# Shaping a helical minibinder against an ArsR family regulator

The target, an ArsR family transcriptional regulator from Desulfovibrionaceae (possibly one domain of it): MNKRYEKFELENLRSCVLQTLEETPSGTMNESLLDSIAHGAYGFDSNRKRMVQTLRWLDEKALVKLDAPNESCIVATITAFGSRVAKGVEVCPGVKRPERKA

The starting design, a 64-residue minibinder: SAEEFERLLRKMIEIINRAITSPQAKKSDSEPSEEEKKIIRRAKSLLVLLFLILRAFRAARRAQ

The two are predicted to dock like this:
Amino acid sequence: MNKRYEKFELENLRSCVLQTLEETPSGTMNESLLDSIAHGAYGFDSNRKRMVQTLRWLDEKALVKLDAPNESCIVATITAFGSRVAKGVEVCPGVKRPERKA
Amino acid sequence: SAEEFERLLRKMIEIINRAITSPQAKKSDSEPSEEEKKIIRRAKSLLVLLFLILRAFRAARRAQ
């Protein structure tokens, strides 16, 4: 019913994923771990289905590259474009801009 | 230095992430043992804590 509310939450989650990958030196992390970090460090409810959908959206926008070595594991690697968006150097509609002073 | 501390945190994140993520992608057909599951759970908890610390540290630097 509140689609604007859900849209805001998805935009935050997309930013959360990109920032998490950017802070990871390899830029690579699986979906289970991304969901754990989003929950434990960022306060999202744990929701693996939503995380998978979020990763597919990010892949479609060329912000990450997905690899699925098996049915129960999705591995995301941030791209150069994703890194720039995570840093706030570039803007991607649908991704909340990273926080800055002020 | 603040930059050295962040670099250490990111290095620790990489070590733990690699330990959790990469070995299962190889050719092994084995399911993880109960001991391995416990180690993975603990490693995930530590990684979450490291991200909390990193976020707090960066917030403090921006407030300066």

The site centered on the target's hydrophobic Met29, Leu33 and Ile37, with Glu23, Ser32, Ala41 and Tyr42 around them. The binder approached with two helices joined by a loop. Helix 1 ran past the target's Pro25 and Thr28, while helix 2 laid Leu47, Val48 and Phe51 across the hydrophobic patch.

All structures and outcomes here were predicted computationally, and none was tested in the lab. A script chose each candidate's substitutions and applied them to the parent sequence, meaning the best design up to that point. Residues belong to the binder unless marked as the target's.

## The rim and the connecting loop

The first candidate, I13V with R62Q, performed about like the starting design in silico, and neither substitution was kept. Val13 settled against the target's Thr24, which isoleucine had only grazed. Near the end of helix 2, Gln62 gave up most of arginine's contact with the target's Arg100 and Lys101.

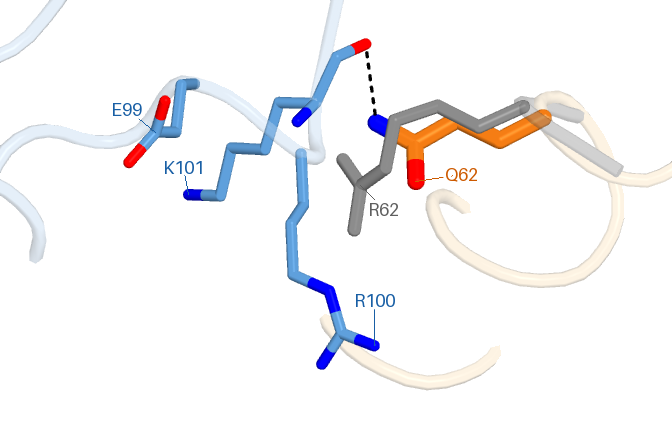
R62Q beside target Glu99, Arg100 and Lys101, with the old side chain in gray, the new one in orange and target residues in blue. In every panel, a dashed line is a polar contact in that particular model; the description keeps to bonds found in a majority of the models.

S28P and P32R together gave a better predicted binder, which became the parent sequence. Neither loop position had held a steady contact before. Now Pro28 rested on the target's Asn70, Gln24 and Ala25 made backbone hydrogen bonds to that same residue, and Ala25 met the target's Pro69. Arg32 found no partner. Proline restricts the backbone, so relocating it may have reshaped the turn to fit.

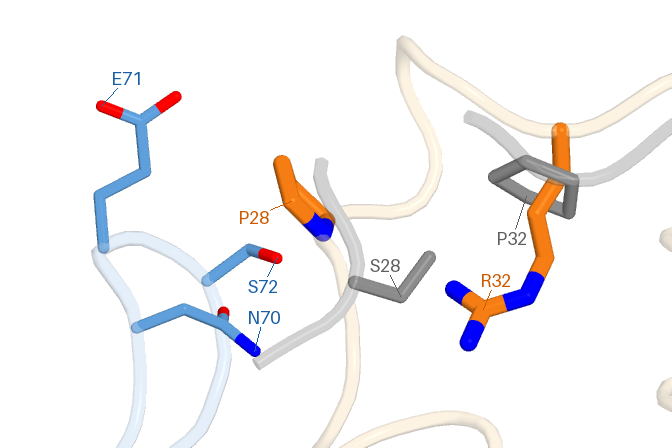
S28P and P32R near target Asn70, Glu71 and Ser72, with the old binder overlaid on the new pose.

## Along helix 2

With F51E and L54D, the design badly underperformed in silico and could not be placed reliably on the target. Phe51 had covered the target's Thr20, Met29 and Ile37, and Leu54 had leaned on the target's Glu23. The likely trouble was one carboxylate on a greasy surface and another beside a like charge.

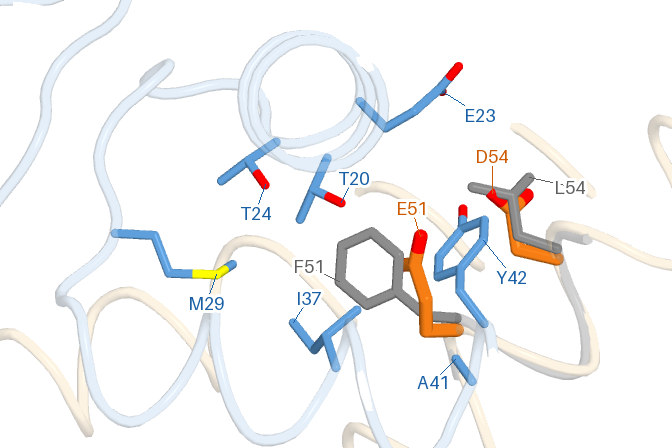
F51E and L54D overlaid on the earlier pose, among target residues including Glu23, Met29 and Ile37.

Swapping in R58K and R61Q left predicted binding about level, so the parent sequence stood. Lys58 preserved arginine's salt bridge to the target's Glu23, suggesting that either positive side chain could serve. Position 61 had no lasting contact in either form.

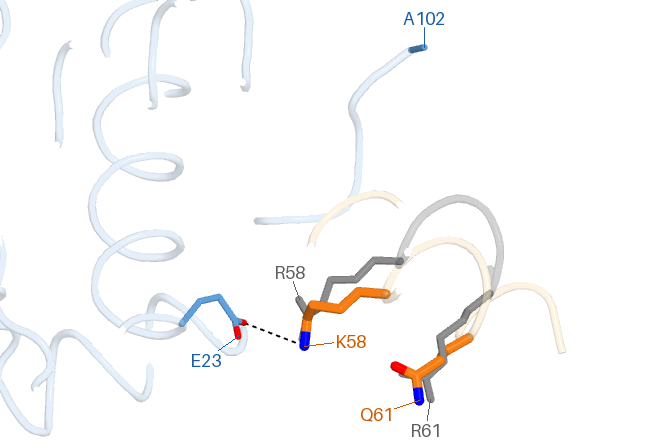
R58K and R61Q with target Glu23 and Ala102.

The combination of I20W, K27I, R55H and R61K was expected to reduce affinity. The shorter His55 lost arginine's hydrogen bond to the backbone of target Ala41 and its packing against target Tyr42. Bulky Trp20 traded contact with target Leu33 for a backbone hydrogen bond to target Asn30, while Gln24 lost its bonds to the target's Asn30 and Asn70. Little changed at positions 27 and 61.

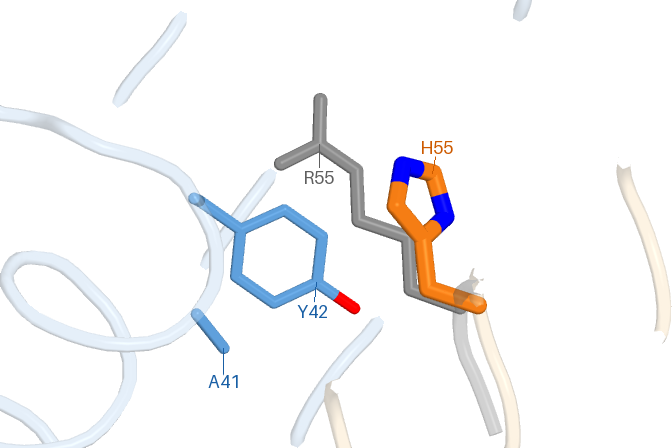
R55H next to target Ala41 and Tyr42.

## Around the target's Asn30 and Leu33

A candidate carrying Q24M and L47I outperformed the parent sequence in silico and replaced it. Met24 packed against the target's Asn30 where glutamine had hydrogen-bonded, and Thr21 now supplied a hydrogen bond there. Ile47 kept contact with target Ile37 but left target Leu33, and Pro28 reached target Glu71. Dividing packing and hydrogen bonding between two residues may have helped, though neither substitution was tested alone.

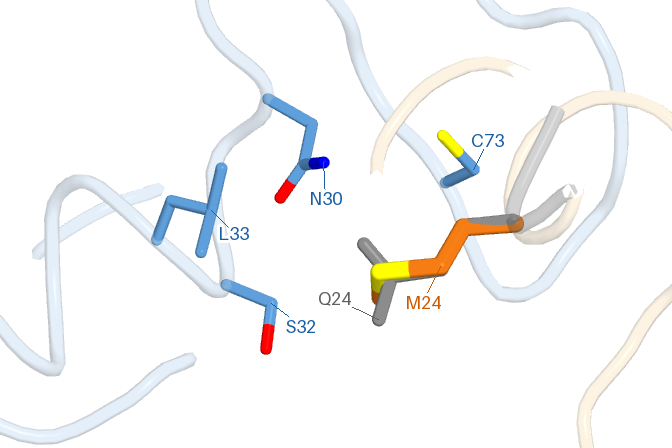
Q24M among target Asn30, Ser32, Leu33 and Cys73.

## The target's Glu23 and the neighboring loop

R10L, K26A, L52I and R58H were together expected to enhance affinity, and all were carried forward. Leu10 and His58 only brushed the target's Glu23, where both arginines had formed salt bridges. Ile52 still sat on target Ala41, and Ala26 stayed peripheral. Elsewhere, Ile47 shifted from the target's Ile37 to its Leu33, and Arg62 met target Ala102. These contacts did not readily explain the gain, but the salt bridges appeared dispensable.

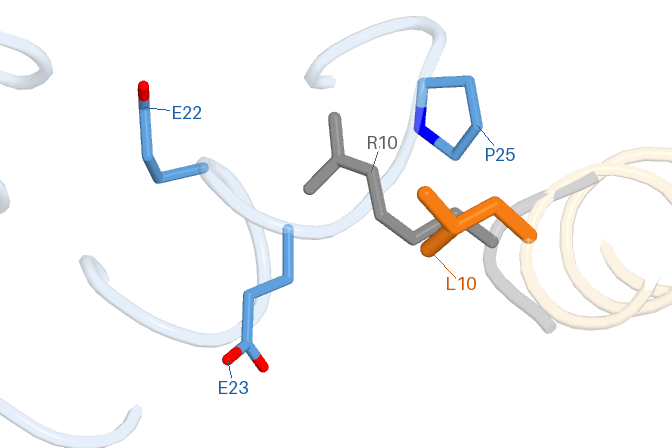
R10L beside target Glu22, Glu23 and Pro25.

A far poorer predicted binder came from E14I, K27V, K44T and L54Y. Ile14 stayed on the target's Pro25 but could not replace glutamate's hydrogen bond to target Ser26. The short Thr44 lost lysine's bond to target Ser32 and most of its contact with target Leu33. Tyr54 and Val27 roughly matched their predecessors' contacts, although Phe51 slipped off target Met29. The missing polar anchors plausibly contributed.

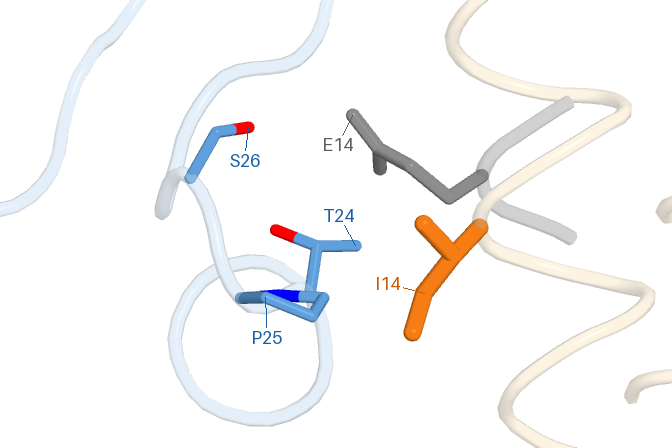
E14I alongside target Thr24, Pro25 and Ser26.

## The central patch and its borders

E14D, T21D, V48N and F51A were expected to hurt severely, and no trustworthy bound arrangement emerged. Val48 and Phe51 had covered the surface around the target's Ile37, while Glu14 and Thr21 had hydrogen-bonded to the target's Ser26 and Asn30. Polar asparagine and tiny alanine probably left too little nonpolar surface to seat helix 2.

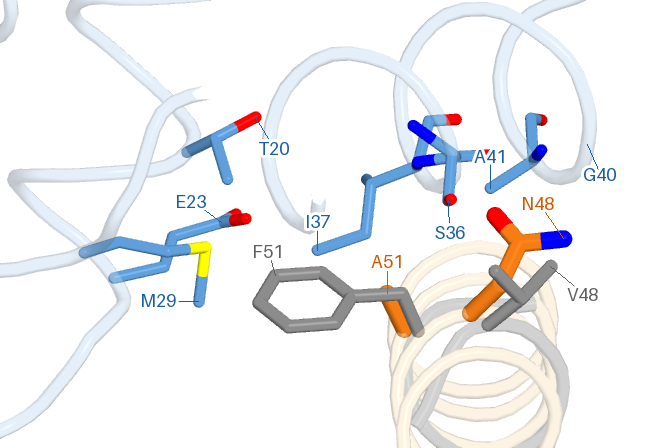
F51A and V48N overlaid on the earlier pose, near target Thr20, Met29, Ser36 and Ile37.

Pairing I20L with D29V produced a candidate that underperformed in silico. Leu20 still touched the target's Leu33 and added a backbone hydrogen bond to target Asn30. In the loop, however, Val29 lost aspartate's packing and backbone bond with target Ser72. Ala25 and Pro28 also lost contacts, as did Glu14, suggesting a disturbance that spread beyond the substituted positions.

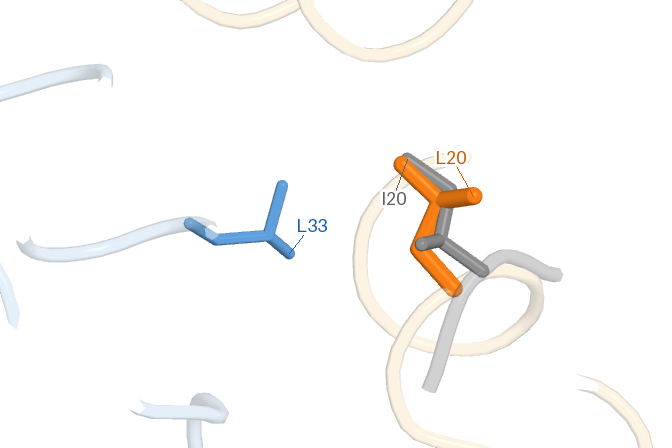
I20L next to target Leu33.

Predicted affinity fell sharply with M24F, K44Q, L54A and R55N. Phe24 reached further than methionine, to the target's Ser32 and Cys73, and Gln44 preserved lysine's contacts. But Ala54 no longer reached target Glu23, Asn55 bonded to target Tyr42 instead of the backbone of target Ala41, and Ile20 came off target Leu33. Trimming several long side chains on helix 2 may have outweighed the added aromatic contact.

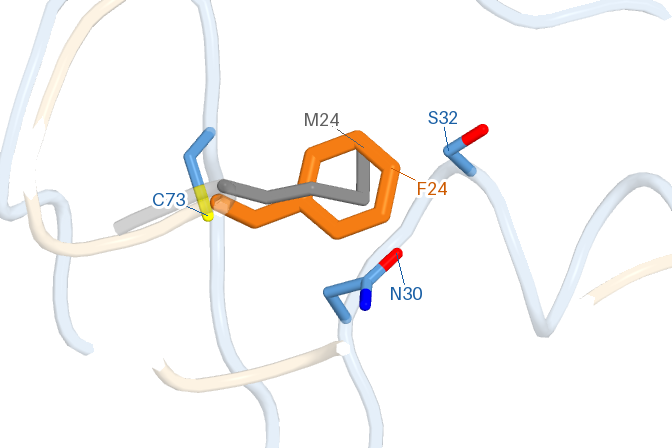
M24F with target Asn30, Ser32 and Cys73.

The candidate with T21Y, D29E, V48I and R55A was a much poorer predicted binder. Ala55 lacked the hydrogen bond to target Ala41, Glu29 let go of target Ser72, and Ile48 lost target Ile37 despite being larger than valine. Tyr21 kept the bond to target Asn30 and spread onto target Leu33, which Ile20 vacated, perhaps a sign of crowding.

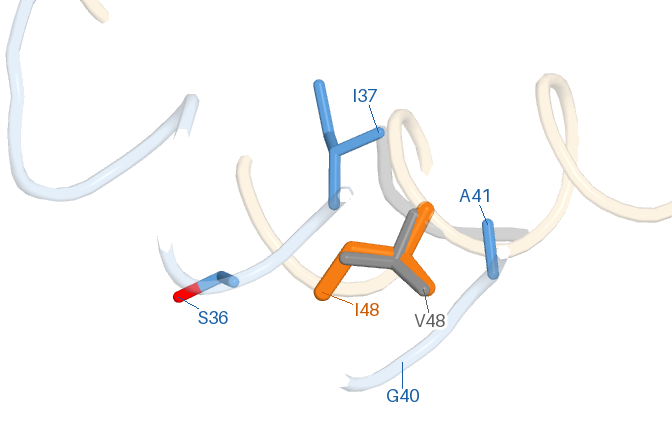
V48I facing target Ser36, Ile37, Gly40 and Ala41.

M24I plus K44L underperformed by a wide margin in silico. Ile24 retained methionine's contacts and added the target's Cys73. Leu44 still lay against target Leu33, but had neither lysine's charge nor its hydrogen bond to target Ser32. That was the visible loss, although a branched residue at position 24 could also have been costly.

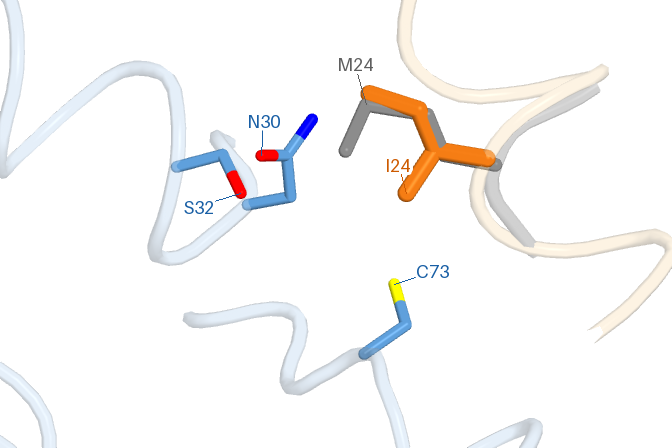
M24I near target Asn30, Ser32 and Cys73.

I20V and A43G were expected to help, and both entered the parent sequence. The smaller Val20 held on to the target's Leu33, while position 43 made no stable contact before or after. Met24 gained target Ser32 and Ile47 regained target Ile37, so removing a little bulk may have let the helices settle more snugly.

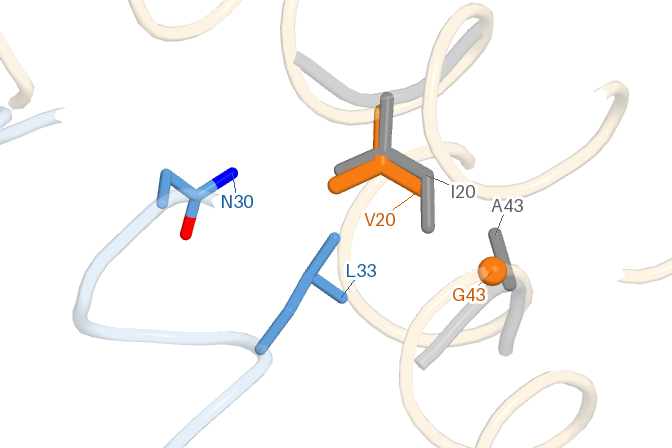
I20V and A43G with target Asn30 and Leu33.

## The loop and its flanking helices

Introducing E14V, A25V, P28D and S30A made a poorer predicted binder. Asp28 formed hydrogen bonds to the target's Ser72, but gave up proline's packing and put a negative charge beside target Glu71, where repulsion was likely. Val14 lost the bond to target Ser26, and Asn17 came away from target Met29. Val25 behaved much like alanine, and position 30 shed only a faint contact.

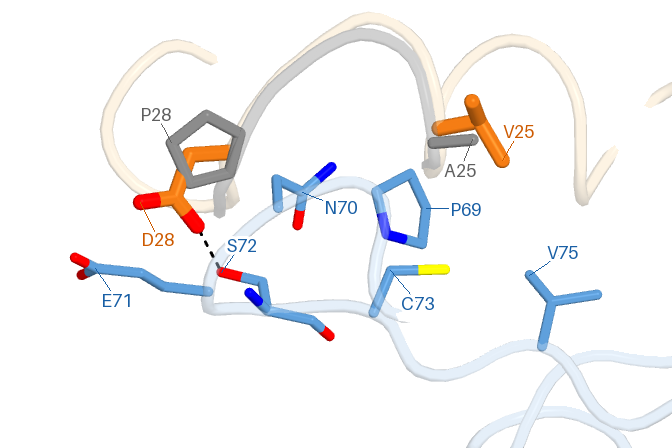
A25V and P28D along target Pro69, Asn70, Glu71 and Ser72.

A26I and I47V were expected to reduce affinity greatly. Their own contacts hardly explained it, since Val47 still met the target's Leu33 and Ile37, and position 26 still only skimmed target Asn70. The losses appeared elsewhere: Met24 left target Ser32, Lys27 lost a backbone bond to target Asn70, and Asp29 no longer rested on target Ser72.

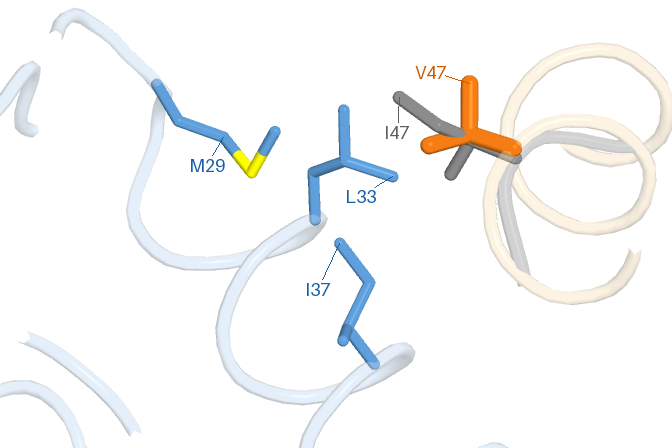
I47V against target Met29, Leu33 and Ile37.

Two aromatic substitutions, K27F and K44Y, left the design far behind the parent sequence in silico. Phe27 lost the backbone hydrogen bond to the target's Asn70. Tyr44 lay against the target's Ser32 and Leu33 without reproducing lysine's hydrogen bond, and Val48 lost target Ile37. A stiff ring may have fitted poorly where a flexible chain had been.

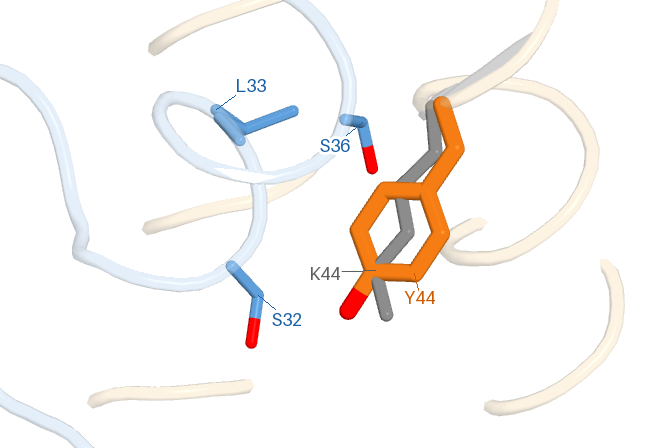
K44Y beside target Ser32, Leu33 and Ser36.

## The charged rim

L10R, R32L, R41E and H58R made no appreciable difference to predicted binding and were not adopted. Both restored arginines rebuilt their salt bridges to the target's Glu23, while positions 32 and 41 stayed out of the interface. Val48 and Phe51 gained some packing, and Met24, Lys44 and Ile47 lost some. Again, pairing charges at this rim brought no evident advantage, possibly because water competes well for exposed charges.

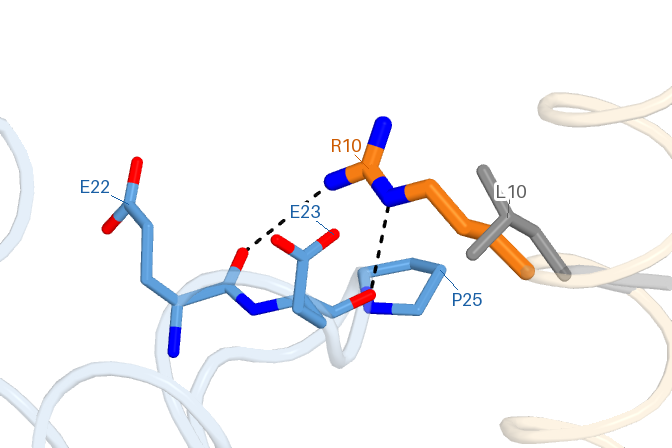
L10R near target Glu22, Glu23 and Pro25.

## The whole interface

The best design was the candidate that introduced I20V and A43G, on top of R10L, Q24M, K26A, S28P, P32R, L47I, L52I and R58H. It was a far better predicted binder than the start, with a confidently modelled interface.

Its sequence: SAEEFERLLLKMIEIINRAVTSPMAAKPDSERSEEEKKIIRRGKSLIVLLFIILRAFHAARRAQ

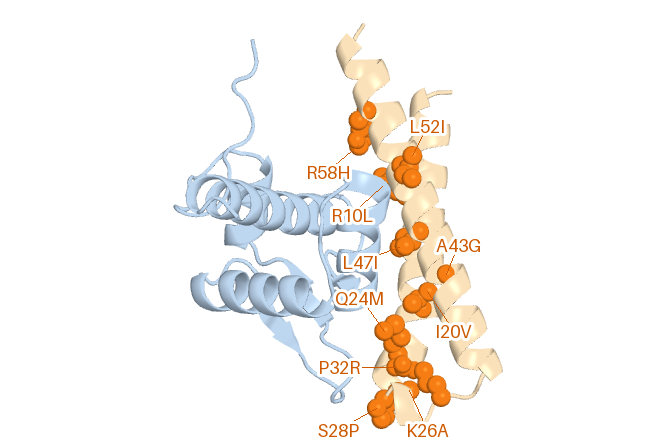
The final complex, with the target in pale blue, the binder in pale orange and side chains that differ from the start as orange spheres.

Because substitutions always came in groups, the preferences of single positions remained inferences. At the center, the predictions favored closely fitted hydrophobic side chains over the target's Met29, Leu33 and Ile37: aromatic Phe51, Ile47, and compact valines at 20 and 48, with Leu54 alongside. Both candidates that replaced Phe51 lost a reliable pose, and extra bulk at 20 or 48 appeared only in poorer designs.

Around that core, they favored hydrogen bonds from Glu14, Thr21, Lys44 and Arg55 to the target's Ser26, Asn30, Ser32 and Ala41 backbone, respectively. Every candidate that replaced one of these binder residues fared worse, even when glutamine preserved the bond at position 44. Salt bridges to the target's Glu23 seemed optional.

Near the turn, the predictions favored flexible Met24, rigid Pro28 and short, polar Asp29, with backbone hydrogen bonds to the target's Asn70 and Ser72. They argued against acidic residues on the hydrophobic patch or beside the target's Glu71, and against trading the polar anchors for hydrophobic bulk.